# Recognition of a mycobacterial TetR family regulator by a nanobody

A surface that mixes charged and nonpolar groups poses a chemical problem: a binder gains by shielding the nonpolar groups from water, but pays for any charge it buries without a partner. The site on this TetR family transcriptional regulator from Mycobacterium was such a surface, with acidic and aliphatic side chains along its helices and aromatic rings in the adjoining loops. All structures here were modelled, and every effect on binding is a prediction rather than a measurement.

Target sequence: MSNVLDAISTEHRPVIEQELENRNPALFDELRRTEKPTNEQSDAVIDLLSDALMKTFGPDWVPNDYGLKIERAIDAYLETWPIYR

Starting nanobody (VHH): EVQLLESGGGEVQPGGSLRLSCAASGFAVERYSVSWYRQAPGKQREWVSTINLLGEIKYAESVKGRFTISRDNAKNTLYLQMSSLRAEDTAVYYCARAKFVLFLPGDEDGVDVWGQGTLVTVKP

A model of the two together, with the target as the first chain:
Amino acid sequence: MSNVLDAISTEHRPVIEQELENRNPALFDELRRTEKPTNEQSDAVIDLLSDALMKTFGPDWVPNDYGLKIERAIDAYLETWPIYR
Amino acid sequence: EVQLLESGGGEVQPGGSLRLSCAASGFAVERYSVSWYRQAPGKQREWVSTINLLGEIKYAESVKGRFTISRDNAKNTLYLQMSSLRAEDTAVYYCARAKFVLFLPGDEDGVDVWGQGTLVTVKP
């Protein structure tokens, strides 16, 4: 059974998994047991990645190299799992 | 289907105010970089303002202090509050969604969804 994270590009999946493990391991476990995320689960992933991304910014709103990886991972997640309102 | 629909345009006297709305469907407005652009008759389309997923806001120099971009996530709507309007603000105003969440302002090549536009006319 393919889980939520398995559907994400292998290039971008590791940074998502790392941030989930470090900051919300309970959500990480949920997503590994689920084939499709709920809107609420996806909102939580994007909030977590956005918070991490913000910490990488210097004074001119330029992210460091890790921040660029996070930004691309956010793009990959939303392409895989759009959030609808 | 991803769509953007602008409204709120109209005629206004110099010094007047208008609020433009952009209703989004098919995506969450707060999870993307979303922008306002405008095109005056006979001119190229120009960037006006952007708000990105992190809440960072930027404005073109020509509108700073007069225009305010905002969003209402519950209504999935982007706004542009325009005040102290001048004849030079006369244009068709478009809302736009960027391909990437950290879209750089002013780069039309990075826009993947455009609205149809709403006309703002500031009387001479």

Residues are numbered sequentially along each chain, not by an antibody scheme. The binder's CDR1 loop faced target D43, D47 and the C-terminal tail, CDR2 lay against a largely nonpolar patch around target M54 and F57, and CDR3 met the helix bearing target E71 and D75. A script chose the mutations, all in the binder. Each design was built on and compared with the template, meaning the best design so far.

## 1. G26F

With G26F in place, predicted binding stayed about level. The CDR1 glycine had only grazed target Y84, whereas phenylalanine packed against it. The added aromatic contact brought no clear benefit, and the starting design remained the template.

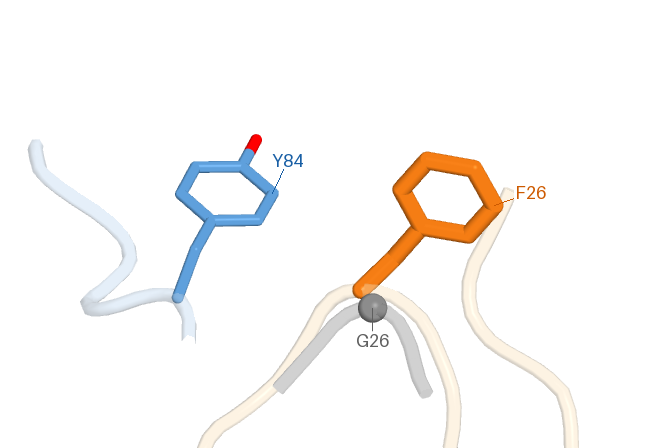
G26F beside target Y84, with the old residue in gray, the new side chain in orange and the target in blue. Dashes in these pictures mark polar contacts in a single prediction; a bond that most other predictions lack is treated as absent in the text.

## 2. R31I

In silico, R31I lowered affinity for the target and was not kept. The CDR1 arginine had formed salt bridges with target D43 and D47, hydrogen-bonded to the D43 backbone and rested on I46. Isoleucine can make none of those polar bonds, a plausible cause of the loss, although the variant could not be placed reliably on the target.

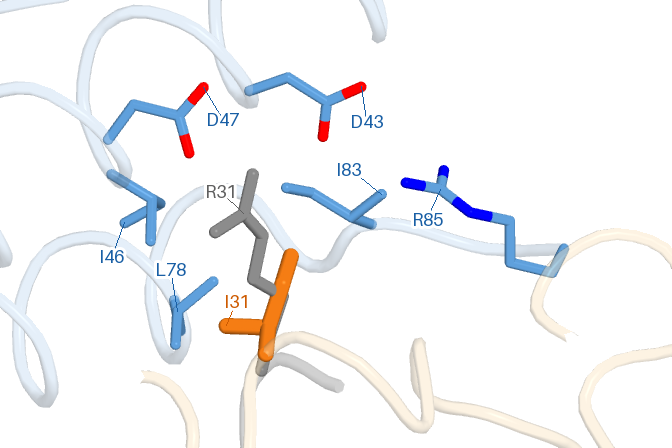
R31I with target D43, I46, D47 and R85.

## 3. G26N and L102F

Against the template, G26N with L102F came out roughly tied in predicted binding. The asparagine settled against target Y84. In CDR3, leucine had packed only against target E71, while phenylalanine also reached target L53, F57, P63 and L68 and made a backbone hydrogen bond to E71. Binder L53, however, lost contact with target I74, which may have offset the gains. Neither mutation was retained.

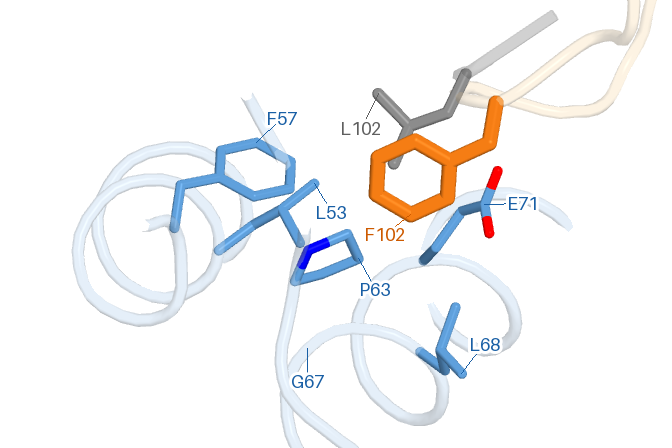
L102F among target L53, F57, P63, L68 and E71.

## 4. R31Y

With R31Y, the binder's modelled hold on the target was essentially unchanged. Tyrosine gave up the salt bridges but hydrogen-bonded to target D43 and lay against I46 and I83. Binder A28 lost its packing on target I83, while binder E30 no longer sat near the like charge of target D43. A neutral hydrogen-bonding ring thus appeared able to stand in for arginine, though the template kept R31.

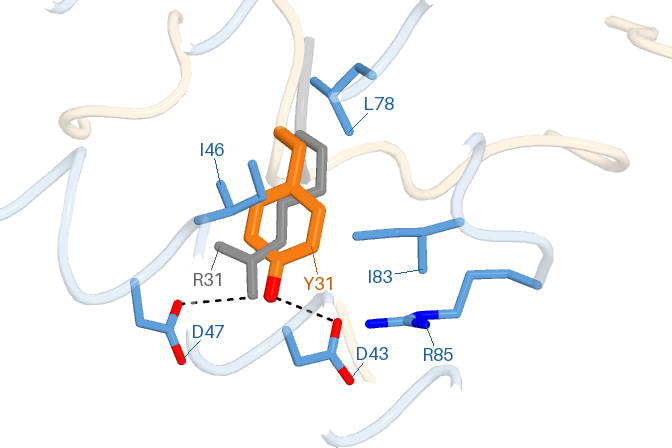
R31Y with target D43, I46, D47 and I83.

## 5. L54E

Once L54E was introduced, predicted binding fell. The CDR2 leucine had nestled among target S50, L53, M54 and F57. No dependable structure emerged for the variant, but stripping water from a carboxylate to press it against this mostly nonpolar patch would probably be costly. Leucine stayed.

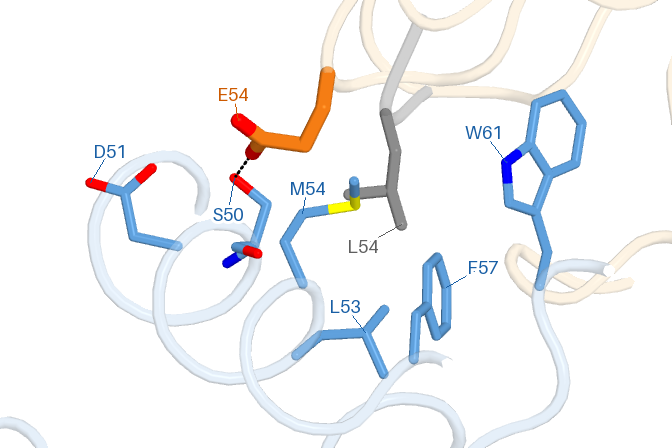
L54E facing target S50, L53, M54 and F57.

## 6. E56D

By computation, E56D did not appreciably alter affinity. Both glutamate and aspartate at this CDR2 position leaned on target W61. Shortening the side chain by one methylene preserved the charge and the contact, which may explain the tie. The template was unchanged.

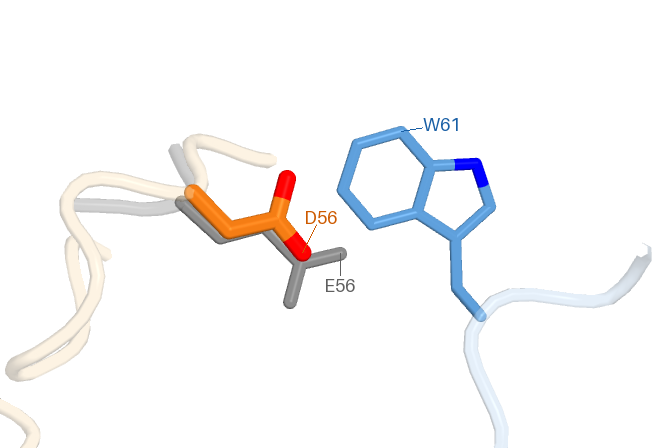
E56D next to target W61.

## 7. L53Y

Between L53Y and the template, the predicted advantage went to the template. Binder L53, in CDR2, had made an aliphatic contact with target I74. A longer, rigid phenol may not fit the same space, but the variant's placement was too uncertain to show this. The mutation was dropped.

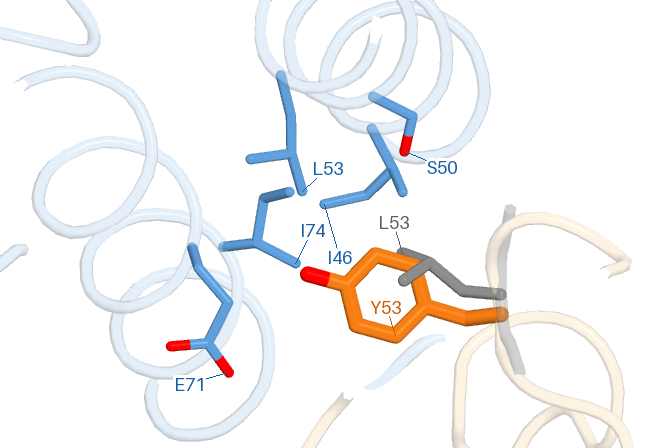
Binder L53Y near target I46, S50, L53, E71 and I74.

## 8. L54Y

With L54Y, the computed hold on the target loosened, and leucine was again retained. The model gave no trustworthy arrangement for the variant. Since tyrosine is uncharged, the result suggested that charge was not the only liability here, and that the patch around target M54 and F57 also disfavored bulk or a polar tip.

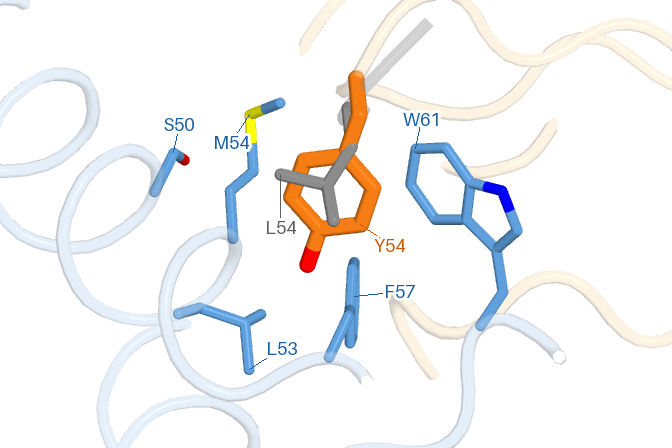
L54Y with target S50, L53, M54, F57 and W61.

## 9. F100T

With F100T in place, predicted binding rose, and this design became the template. Both residues at this CDR3 position packed against target D75, so the contacts did not explain the gain. A small polar side chain may simply be a better neighbor for a carboxylate than a phenyl ring.

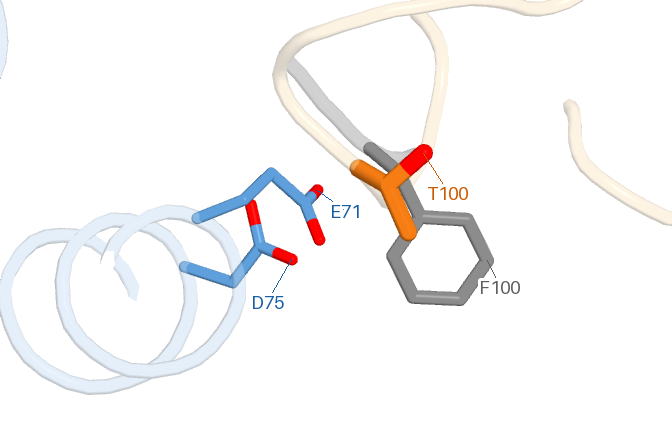
F100T beside target E71 and D75.

## 10. Y32Q

In silico, Y32Q raised affinity, and it was carried forward with F100T. The CDR1 tyrosine had rested on target L78, which glutamine only brushed, and binder V101 also lost its packing against target E71. The gain therefore came with less contact, and its cause remained unclear.

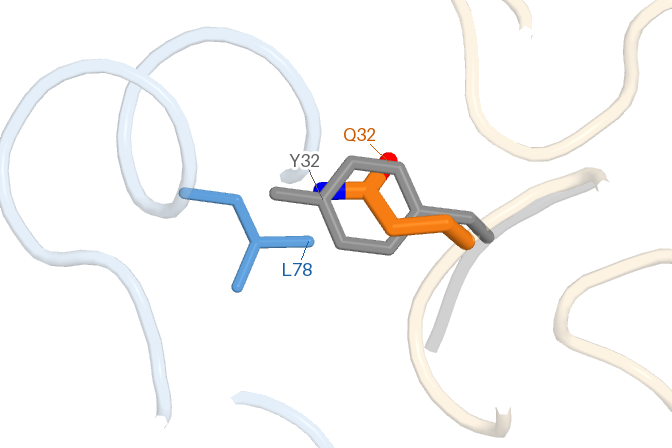
Y32Q next to target L78.

## 11. L54I and V101R

Set against the template, L54I with V101R was at a large predicted disadvantage and was discarded. In this template, binder L54 lay on target M54 and F57, while V101 in CDR3 touched target I74 and hydrogen-bonded through its backbone to D75. The variant had no reliable binding geometry. Branching close to the backbone at position 54, or a long charged chain beside target I74, could each have been disruptive, but their effects could not be separated.

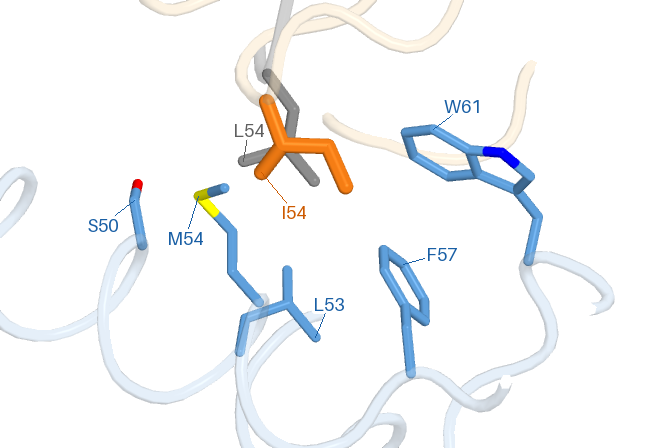
L54I facing target S50, L53, M54, F57 and W61.

## 12. A28W

With A28W, the binder's predicted hold loosened sharply. The CDR1 alanine had fitted against target I83 and R85, close enough for a hydrogen bond between its own backbone and that of I83. A bulky indole would plausibly force the chains apart, although the variant's structure was too uncertain to confirm it. Alanine was kept.

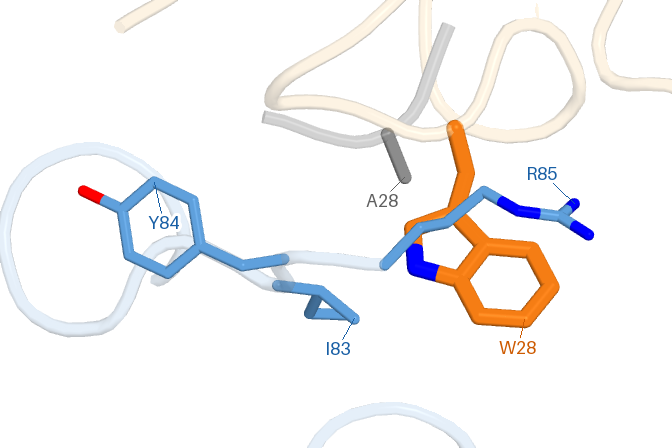
A28W alongside target I83, Y84 and R85.

## 13. G26Y and E56M

With G26Y and E56M in place, predicted binding rose, and both entered the template. Tyrosine, like the glycine before it, only skimmed target Y84. Binder E56 by now had no persistent target contact, whereas methionine packed against target F57 and W61. A flexible thioether suits aromatic faces, which offered a possible explanation, but neither mutation was tested alone and the gain belonged to the pair.

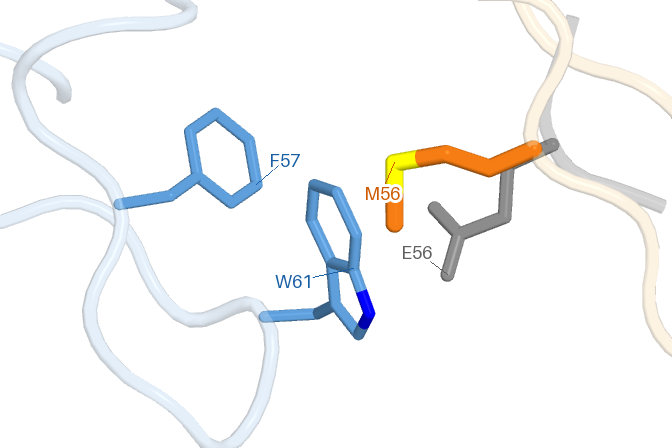
E56M with target F57 and W61.

## 14. L54H and T100V

In the calculations, L54H with T100V greatly lowered affinity, and neither was kept. Histidine preserved leucine's contacts with target S50, L53 and M54 but lost F57. Valine sat against target D75, as threonine had. A polar ring on the nonpolar patch, the removal of a hydroxyl beside the aspartate, or both may have been responsible.

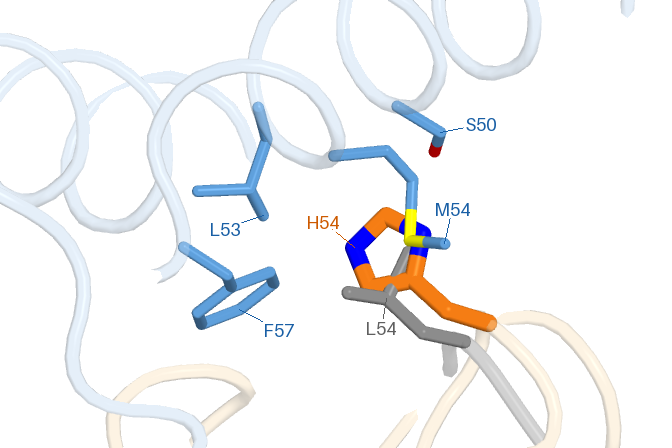
L54H among target S50, L53, M54 and F57.

## 15. L54F and L102F

Comparing L54F plus L102F with the template, the prediction strongly favored the template, which stayed in place. Binder F54 touched the same residues as leucine. Binder F102 kept target E71 but exchanged target L53 for F57 and P63. Elsewhere, binder A28 and L53 lost their packing on target I83 and I74, respectively. L102F had been tolerated in design 3, so the cause may have been F54, or crowding between the new rings around target F57.

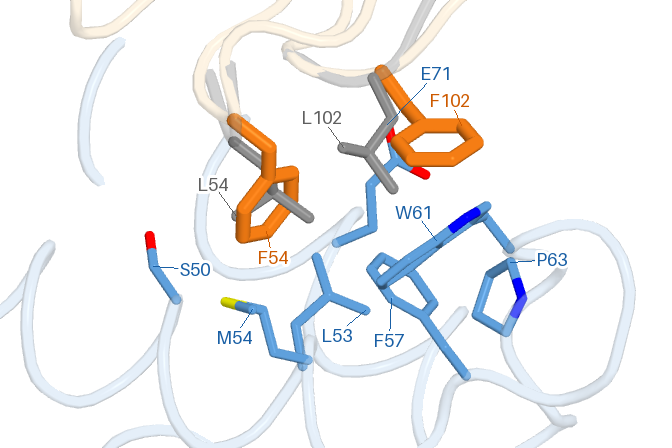
L54F and L102F with target L53, M54, F57, P63 and E71.

## 16. R31H

With R31H, the modelled hold on the target stayed about the same, and arginine remained. Histidine lacked the salt bridges but hydrogen-bonded to target D43 and packed against I46, while binder E30 came near the like charge of target D43. Together with the tyrosine and isoleucine variants, this suggested that a polar bond to D43 mattered more than a full positive charge.

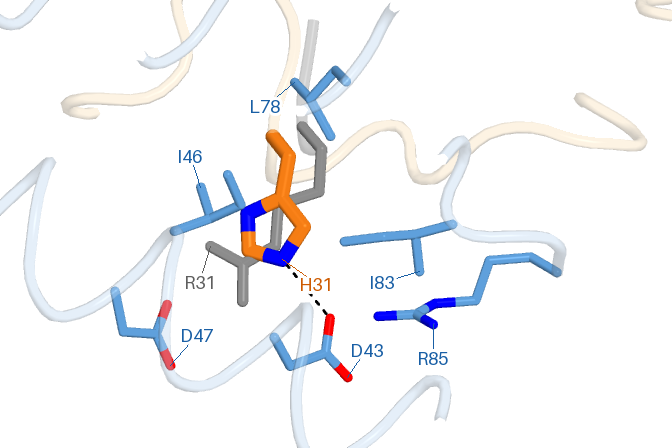
R31H with target D43, I46, D47 and R85.

## 17. P105G

With P105G in place, predicted binding rose, and the mutation was adopted. Neither residue at this CDR3 position made lasting contact with the target, so the contacts offered no explanation. Removing proline's backbone constraint may have let the loop settle more comfortably.

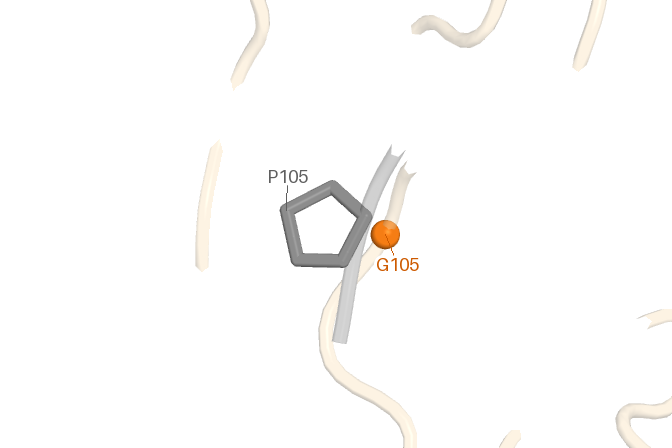
P105G, with no target residue near enough to be drawn.

## The best design and what the site favored

Design 17 ranked highest, carrying G26Y, Y32Q, E56M, F100T and P105G. Its predicted binding was far better than that of the start, and its interface was modelled with confidence.

Final sequence: EVQLLESGGGEVQPGGSLRLSCAASYFAVERQSVSWYRQAPGKQREWVSTINLLGMIKYAESVKGRFTISRDNAKNTLYLQMSSLRAEDTAVYYCARAKTVLFLGGDEDGVDVWGQGTLVTVKP

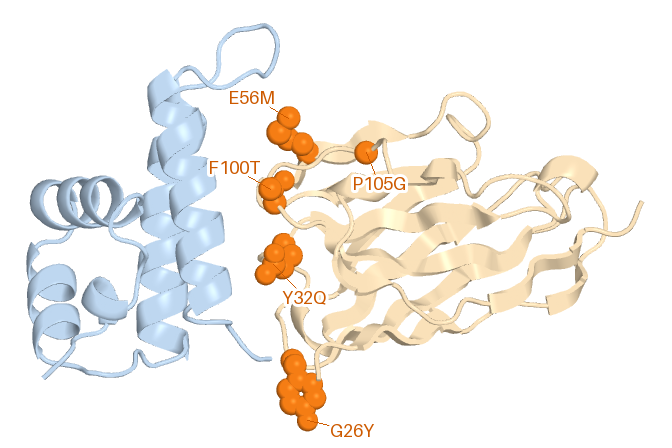
The whole final complex, with the target in pale blue, the binder in pale orange and the side chains that differ from the start as orange spheres.

In CDR1, the predictions favored a small residue at position 28, where the backbone paired with target I83. Position 31 called for a side chain able to make a polar bond to target D43 while packing on I46, and arginine, tyrosine and histidine all served. Binder E30 and framework N76 met target R85 but were never varied.

In CDR2, they favored leucines at 53 and 54, against target I74 and the patch around target M54. Methionine at 56, beside target F57 and W61, was favored in combination with tyrosine at 26. In CDR3, threonine was preferred to phenylalanine at 100, next to target D75, while binder V101 and L102 supplied aliphatic packing along the same helix. Binder Q32 and G105 helped without adding contacts.

The predictions argued against great bulk at 28, a purely aliphatic residue at 31 and tyrosine at 53. They argued most consistently for leaving binder L54 alone: every design that replaced it, singly or with a second mutation, was predicted to bind less well.